Student: The target is the catalytic subunit of molybdopterin synthase.

Target sequence: MTVLARIVGGAVTPACEAGVFARGEGIGAAVRFEGIVRRMEGEREIVALDYQTYDPMAERRLKELAGEIAARHGLRGIAAIHGRGRVAVGEVSFVLWVAAAHRAEALAAVEEFIDRLKRDVPIWKIPVWK

Starting minibinder sequence: QSKNLKLLKAIEFTAKTGNGKITFVAKVKIYKDGKDMKVSALISKLGKKKVVSELWLPFAGTQDEAEKEFKEIVKYFIKTQNQ

In silico complex, binder last:
């Protein structure tokens, strides 16, 4: 079982994801989730979100959460990559890969991870208003 | 949080943004969650009732350790609220 978590500067790019996850025997489902910065924050337009992290705790807690979710759902692998600093509208701020034997575990893990990311990891977003 | 948390302590403090222009009030609660601690902060601007942020974090260790570390985290969060 593979667990990877990292925080990168700026948006999460394809280069950030290179090699973080490989298909293998016993994997019957894999899910990639990405968080994309939208133009609206509530009723106001933004040009970016500025992601602040309380370091080094933020990355440590991201790793701990990934490990907990992997164990709870019996995942074959999990990779979480979150942006730090400014991420512009239309760019990707967060990527999650999960792999499991079956789709039920993978889908449930994505849902729980995203909910707990917002509560258990000291990463928060500050709107950059237009 | 859906768990059956036991409230151990409630404290309140103020802190200013990094640019010094806005003062926030943090209402912090420390809970027992089994063998661990869970801590929360409701953060509002001084003189306003509207909560602008709610923070939750789990902690391992003692109540005093959780309180001390979480207060530093909340102060840091408030420092970043310059906008």
């Amino acid at each position: 079982m593979t667990v990877l978590a990292r925080i990168v500067g700026g948006a999460v790019t394809p280069a950030c994801e290179a090699g973080v996850f490989a298909r293998g025997e016993g994997i019957g489902a894999a899910v990639r989730f990405e968080g994309i910065v939208r133009r609206m924050e509530g009723e106001r337009e933004i040009v970016a979100l500025d992601y602040q992290t309380y370091d080094p705790m933020a990355e440590r807690r991201l790793k701990e959460l990934a490990g907990e979710i992997a164990a709870r759902h019996g995942l074959r692998g999990i990779a979480a990559i979150h942006g730090r600093g400014r991420v512009a509208v239309g760019e990707v701020s967060f990527v999650l890969w999960v792999a499991a034997a079956h789709r039920a575990e993978a889908l449930a893990a994505v849902e729980e991870f995203i909910d707990r990311l917002k509560r258990d990891v000291p990463i928060w977003k500050i709107p950059v208003w237009k | 949080q859906s768990k059956n948390l036991k409230l151990l302590k409630a404290i309140e403090f103020t802190a200013k943004t990094g640019n010094g222009k806005i003062t926030f009030v943090a209402k912090v609660k420390i809970y027992k969650d089994g063998k661990d601690m869970k801590v929360s902060a409701l953060i509002s601007k001084l003189g306003k009732k509207k909560v602008v942020s709610e923070l939750w974090l789990p902690f391992a260790g003692t109540q005093d350790e959780a309180e001390k570390e979480f207060k530093e985290i909340v102060k840091y969060f408030i420092k970043t609220q310059n906008q």

Tutor: All structures here, and all verdicts on whether binding goes up, goes down or holds, are computed rather than measured.

Student: The binder's I73, in helix 1, rests against the target's Y54 and M57. Does predicted binding rise after I73N?

Tutor: No, it falls sharply, and the mutant has no reliable bound pose. Asparagine probably fares badly because it sets a polar amide against an aromatic ring and a greasy methionine. The starting design remains the baseline.

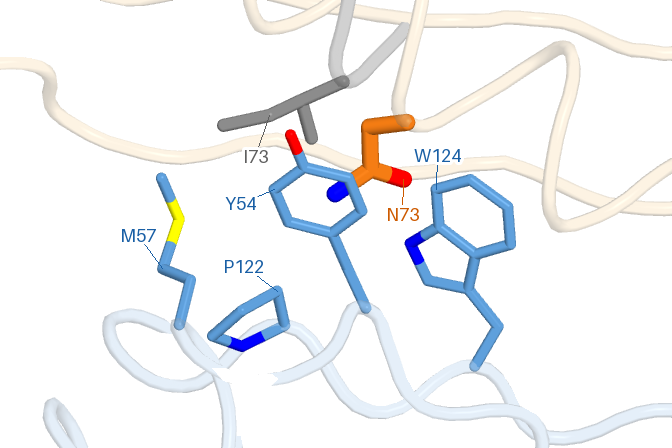
I73N near the target's Y54, M57, P122 and W124, with the old side chain gray, the new one orange and target residues blue. Here and below, any dashes link polar atoms that lie close in one sampled model; the text goes by what most predictions agree on, which may be fewer bonds.

Student: With that same isoleucine against the target's Y54 and M57, is I73V a weaker or stronger partner?

Tutor: Stronger, the prediction suggests. Valine still touches both residues. It stays hydrophobic and branched with one carbon fewer, which may let the helix settle more comfortably. I73V enters the baseline.

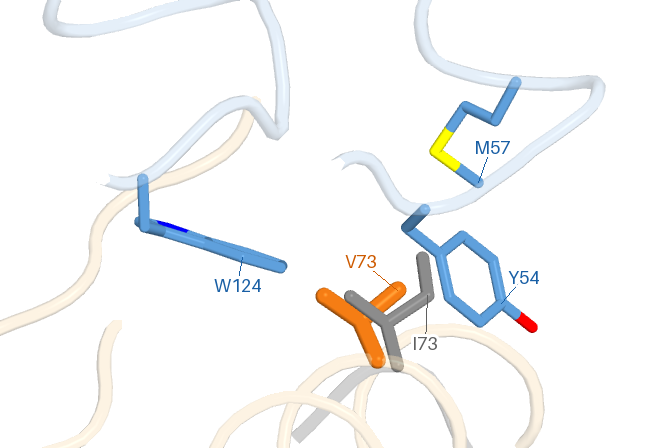
I73V beside the target's Y54, M57 and W124.

Student: Farther along the helix, the binder's T80 touches the target's Q52. Is T80S a gain or a loss?

Tutor: A large predicted loss, with no dependable placement on the target. Serine keeps the hydroxyl but lacks the methyl group, so I suspect that bit of packing bulk matters.

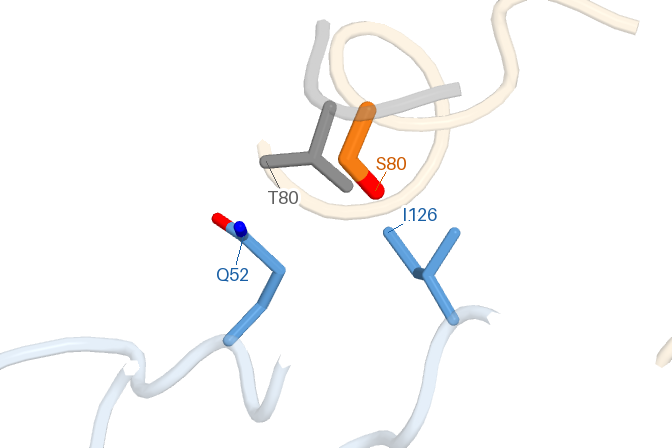
T80S with the target's Q52 and I126.

Student: The binder's E69, also in helix 1, lies against the target's M57. Does E69F raise binding?

Tutor: No, computed binding drops steeply, and no convincing complex emerges. A ring might seem suited to methionine, but its bulk, or the loss of the negative charge, apparently outweighs that.

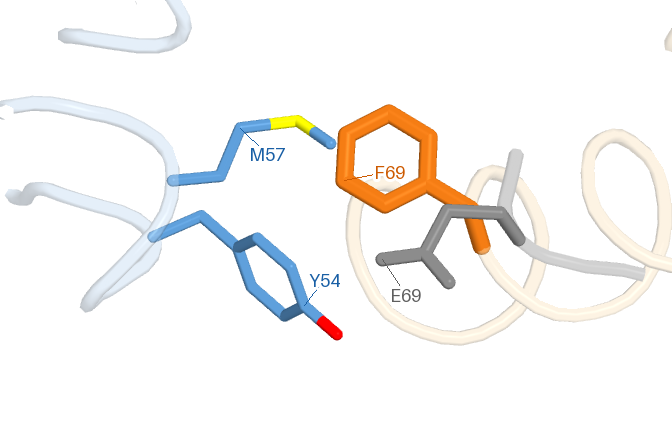
E69F near the target's Y54 and M57.

Student: Next door, the binder's F70 makes no consistent contact with the target. Is F70M weaker or stronger?

Tutor: Much stronger, as modelled. Methionine has no consistent target contact either, but the binder's strand 4 changes its grip. W56 gains a backbone-to-backbone hydrogen bond with the target's R119, and L57 and P58 gain packing against the target's R61. Meanwhile L57 leaves the target's D120 and P122, and P58 loses its backbone hydrogen bond to R61. Perhaps the flexible methionine repacks the binder internally and so repositions the strand. F70M joins I73V in the baseline.

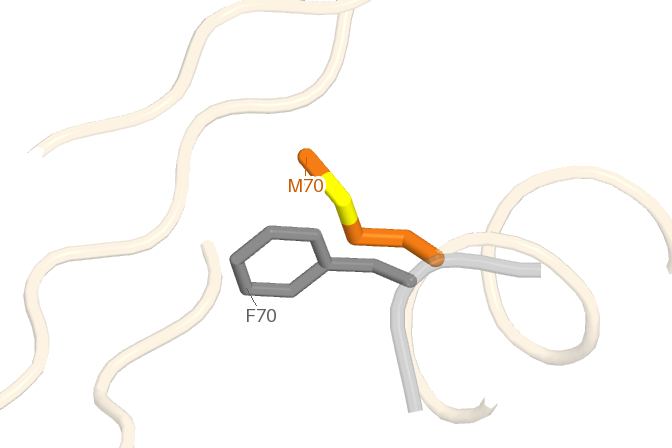
F70M, with no target residue near enough to be drawn.

Student: The binder's helix residue Y76 leans on the target's Y54 and W124. In your view, is Y76S a gain or a loss?

Tutor: A loss, by the prediction. Serine still touches both, and the binder's V73 and T80 newly reach the target's W124 and I126, respectively, but T80 loses its hydrogen bond to W124. Serine probably cannot replace the broad surface tyrosine offers to two aromatic neighbors.

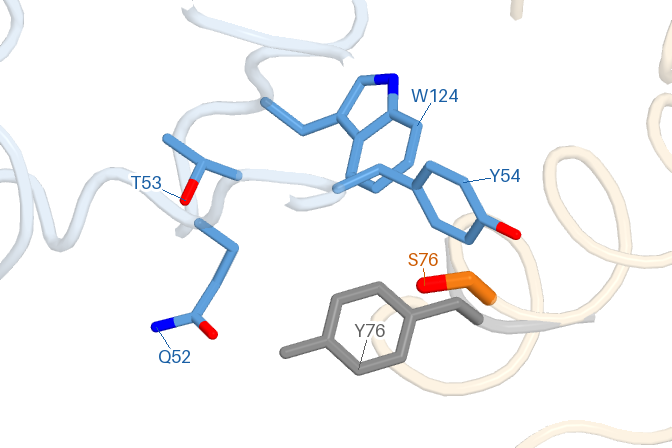
Y76S among the target's Q52, T53, Y54 and W124.

Student: The adjacent binder residue, F77, also touches the target's W124. Does binding rise after F77A?

Tutor: No, it is predicted to stay about flat. Alanine still touches W124, which gains a hydrogen bond from the binder's S53 and packing from V73 while losing its bond to T80. The binder's L55 also meets the target's P122. These adjustments may offset the missing ring. The baseline keeps F77.

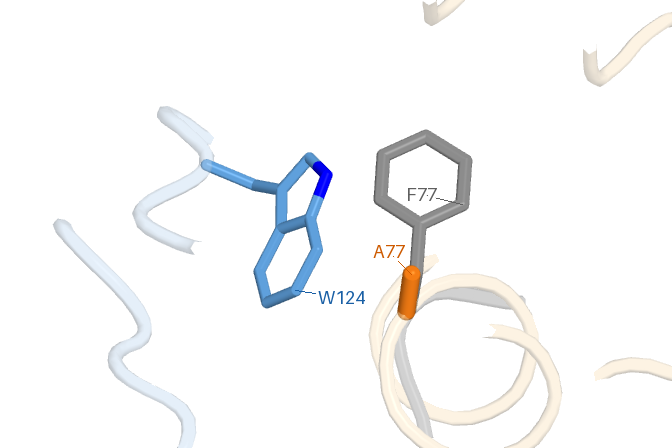
F77A next to the target's W124.

Student: In strand 4, the binder's W56 lies against the target's R119, and their backbones share a hydrogen bond. Is W56F a weaker or stronger partner?

Tutor: Weaker, it appears from the model. The backbone bond survives and the binder's L57 picks up the target's D120, but the packing against R119 disappears. The larger tryptophan ring probably covers arginine better.

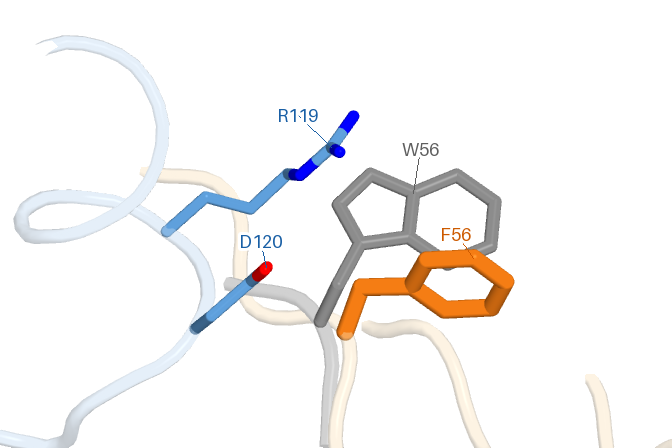
W56F with the target's R119 and D120.

Student: Back at the binder's E69, which touches the target's M57, is E69R a gain or a loss?

Tutor: A heavy predicted loss, leaving no trustworthy pose. Arginine is longer and reverses the charge, which may be unwelcome near the target's R60 and R61. As with phenylalanine, a larger side chain has displaced an acid.

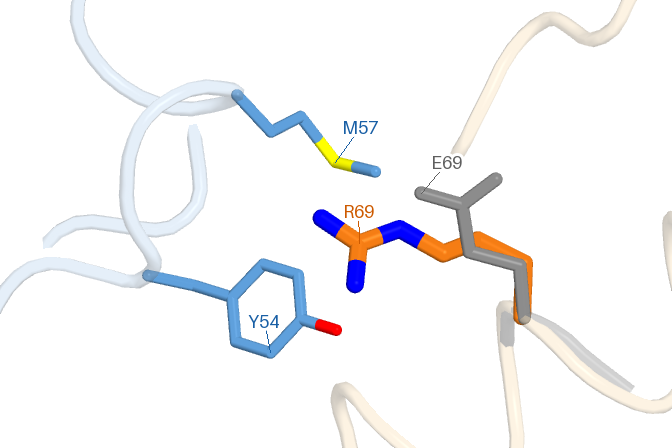
E69R laid onto the earlier design's pose, near the target's Y54 and M57.

Student: The binder's L57, in strand 4, rests against the target's R61. Does L57R increase binding?

Tutor: No, expected binding falls a long way, and the mutant cannot be placed with confidence. Trading a compact hydrophobic group for a positive charge beside an arginine plausibly spoils packing and adds repulsion.

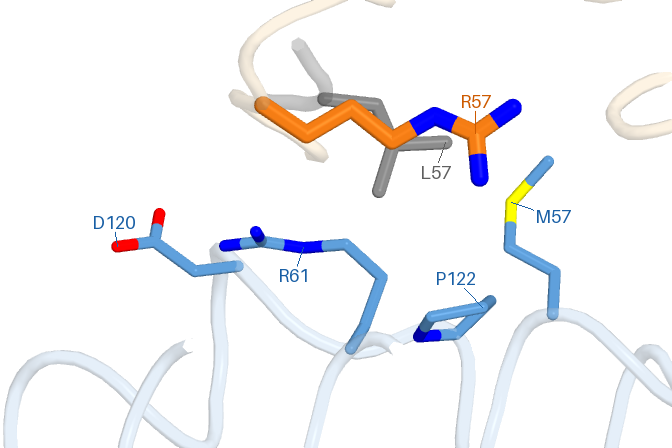
L57R superimposed on the earlier design's pose, with the target's M57, R61, D120 and P122.

Student: Suppose that leucine against the target's R61 becomes methionine. Is L57M weaker or stronger?

Tutor: Far weaker in the prediction. The new side chain touches the target's M57 and P122 instead of R61. Being hydrophobic seems insufficient here, and leucine's branched shape may be what fits.

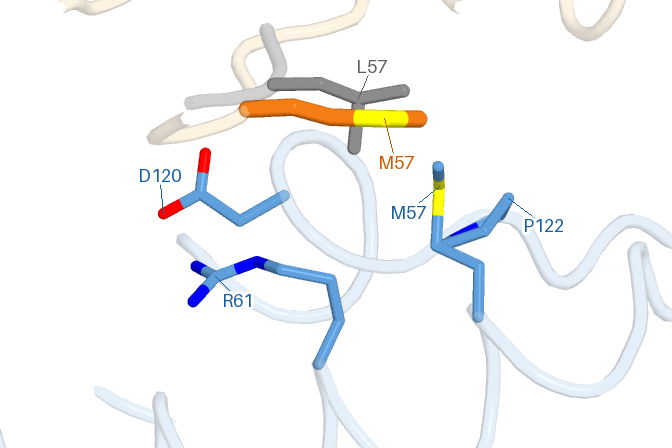
L57M among the target's M57, R61, D120 and P122.

Student: Would you call L57N, at the same contact with the target's R61, a gain or a loss?

Tutor: A large computed loss, without a credible bound arrangement. Asparagine is roughly leucine's shape but polar, which suggests that the site also needs a nonpolar surface.

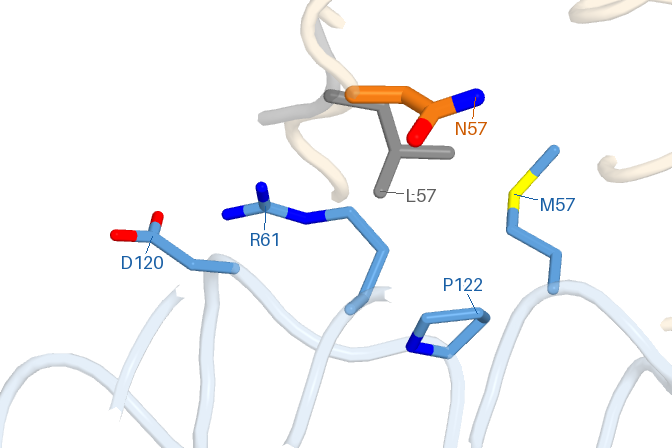
L57N placed on the earlier design's pose, beside the target's M57, R61, D120 and P122.

Student: Does binding rise when L57V replaces the leucine touching the target's R61?

Tutor: No, it is predicted to fall sharply. Valine contacts the target's M57 instead. The binder's L55 reaches the target's P122, and the target's Q52 gains a hydrogen bond from the binder's Y76 while losing contact with T80. Valine may simply be too short to reach R61.

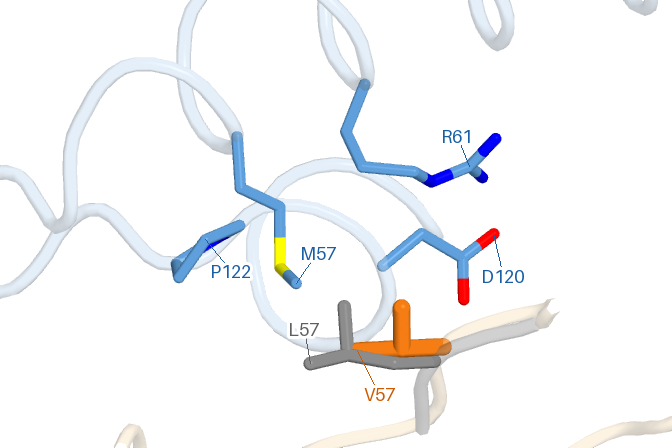
L57V with the target's M57, R61, D120 and P122.

Student: E69Y replaces the binder's glutamate against the target's M57. Is that mutant a weaker or stronger partner?

Tutor: Much weaker, as computed. Tyrosine still touches M57, so the contacts don't explain the drop. It does echo phenylalanine and arginine, which are likewise bulkier and not acidic.

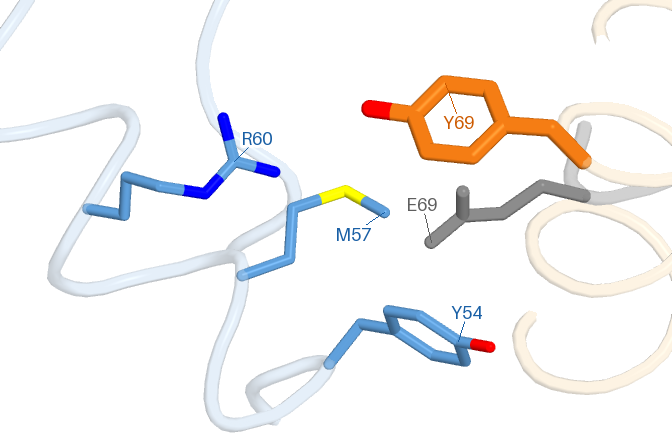
E69Y near the target's Y54, M57 and R60.

Student: In the baseline, the binder's T80 touches the target's Q52 and hydrogen-bonds to its W124. Is T80R a gain or a loss?

Tutor: Seemingly neither, a predicted wash. Arginine lies against Q52 and hydrogen-bonds to it instead of W124. The binder's S53 bonds to W124, V73 touches that ring, and Y76 bonds to the backbone of the target's T53. Unlike serine, arginine may offer enough bulk to preserve the packing. T80 stays.

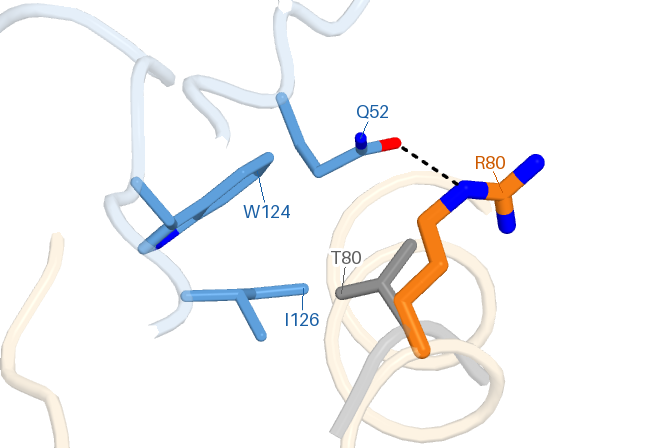
T80R beside the target's Q52, W124 and I126.

Student: The binder's E54, in strand 4, lies alongside the target's R119. Does E54Y raise binding?

Tutor: No, modelled binding falls. Tyrosine still touches R119, but the binder's L57 shifts from the target's R61 to D120, and its T80 loses the hydrogen bond to the target's W124. Glutamate's negative charge may suit the arginine better, even without a salt bridge.

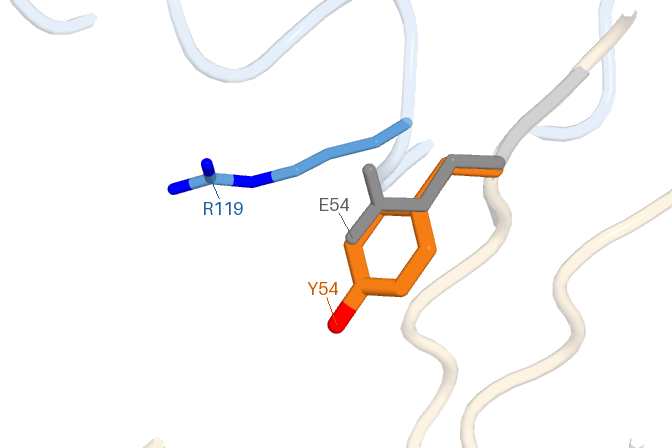
E54Y next to the target's R119.

Student: Returning to the binder's L57 against the target's R61, is L57F weaker or stronger?

Tutor: Weaker by prediction, though less severely than the other replacements there. Phenylalanine keeps R61 and adds the target's D120. The binder's E69 forms a salt bridge with the target's R60, E72 hydrogen-bonds to the target's Y54, and V73 touches the target's P122. Holding R61 may limit the damage, but the added contacts evidently don't make up for leucine's fit.

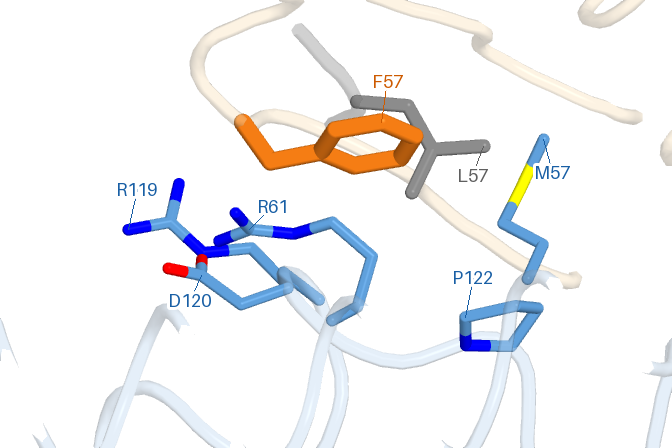
L57F among the target's M57, R61, R119, D120 and P122.

Student: The binder's S53, in strand 4, has no lasting contact with the target. Is S53K a gain or a loss?

Tutor: A predicted gain. Lysine hydrogen-bonds to the backbone of the target's K118 and lies against its W124. Its length probably allows both, with the carbon chain meeting the ring and the amine reaching the backbone. S53K is carried into the baseline.

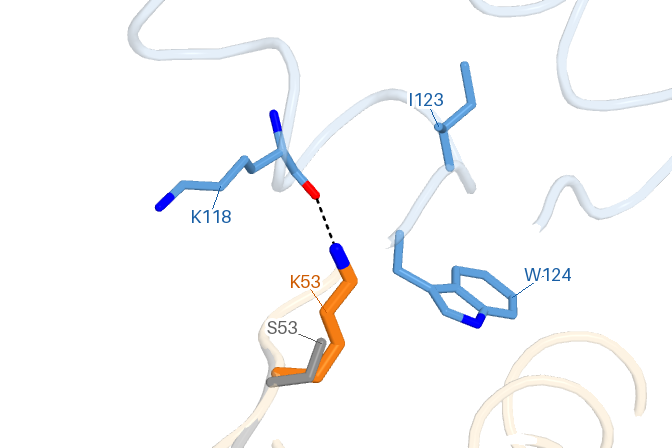
S53K with the target's K118, I123 and W124.

Student: Does binding rise after E69D, which shortens the binder's glutamate against the target's M57?

Tutor: No, it stays roughly level in the prediction. Aspartate has no consistent target contact, while the binder's L57 now touches the target's M57. That suggests negative charge or modest size matters more at position 69 than the direct contact. The baseline keeps E69.

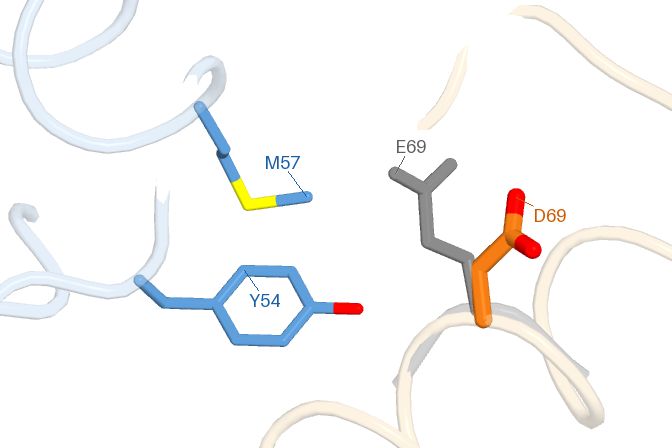
E69D near the target's Y54 and M57.

Student: Which design comes out best overall?

Tutor: S53K/F70M/I73V, which is predicted to bind far better than the start and has a confidently modelled interface.

Final sequence: QSKNLKLLKAIEFTAKTGNGKITFVAKVKIYKDGKDMKVSALISKLGKKKVVKELWLPFAGTQDEAEKEMKEVVKYFIKTQNQ

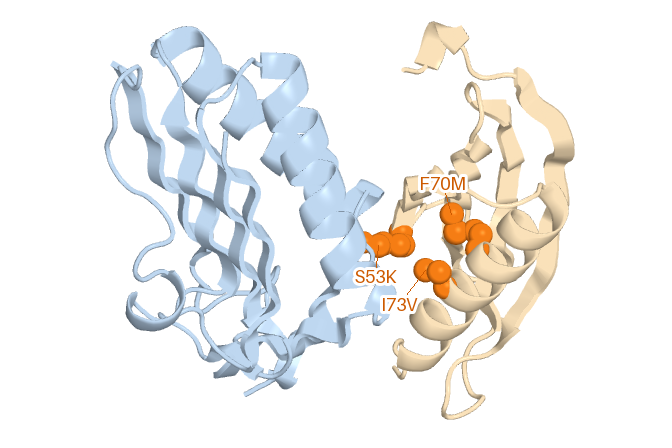
The whole final complex, with the target pale blue, the binder pale orange and the S53K/F70M/I73V side chains as orange spheres.

Student: So what does this target want from a binder?

Tutor: The predictions favor an interface shared between the binder's helix 1 and strand 4. On the helix, they favor a compact hydrophobic valine at 73 against the target's Y54 and M57, and tyrosine at 76 against the target's Y54 and W124. Position 80 accepts threonine or arginine beside the target's Q52, 69 does best with an acid, and 77 tolerates alanine. Methionine at 70 helps greatly, apparently indirectly.

On the strand, they favor lysine at 53 reaching the target's K118 backbone and W124, glutamate at 54 beside the target's R119, and tryptophan at 56, whose backbone bonds to that arginine's. Leucine at 57 beats every alternative tried. With the binder's P58 it lies against the target's R61, while the binder's F59 meets the target's M57.

They argue against asparagine at 73, serine at 76 or 80, aromatic residues or arginine at 69, tyrosine at 54, phenylalanine at 56, and even conservative substitutions at 57.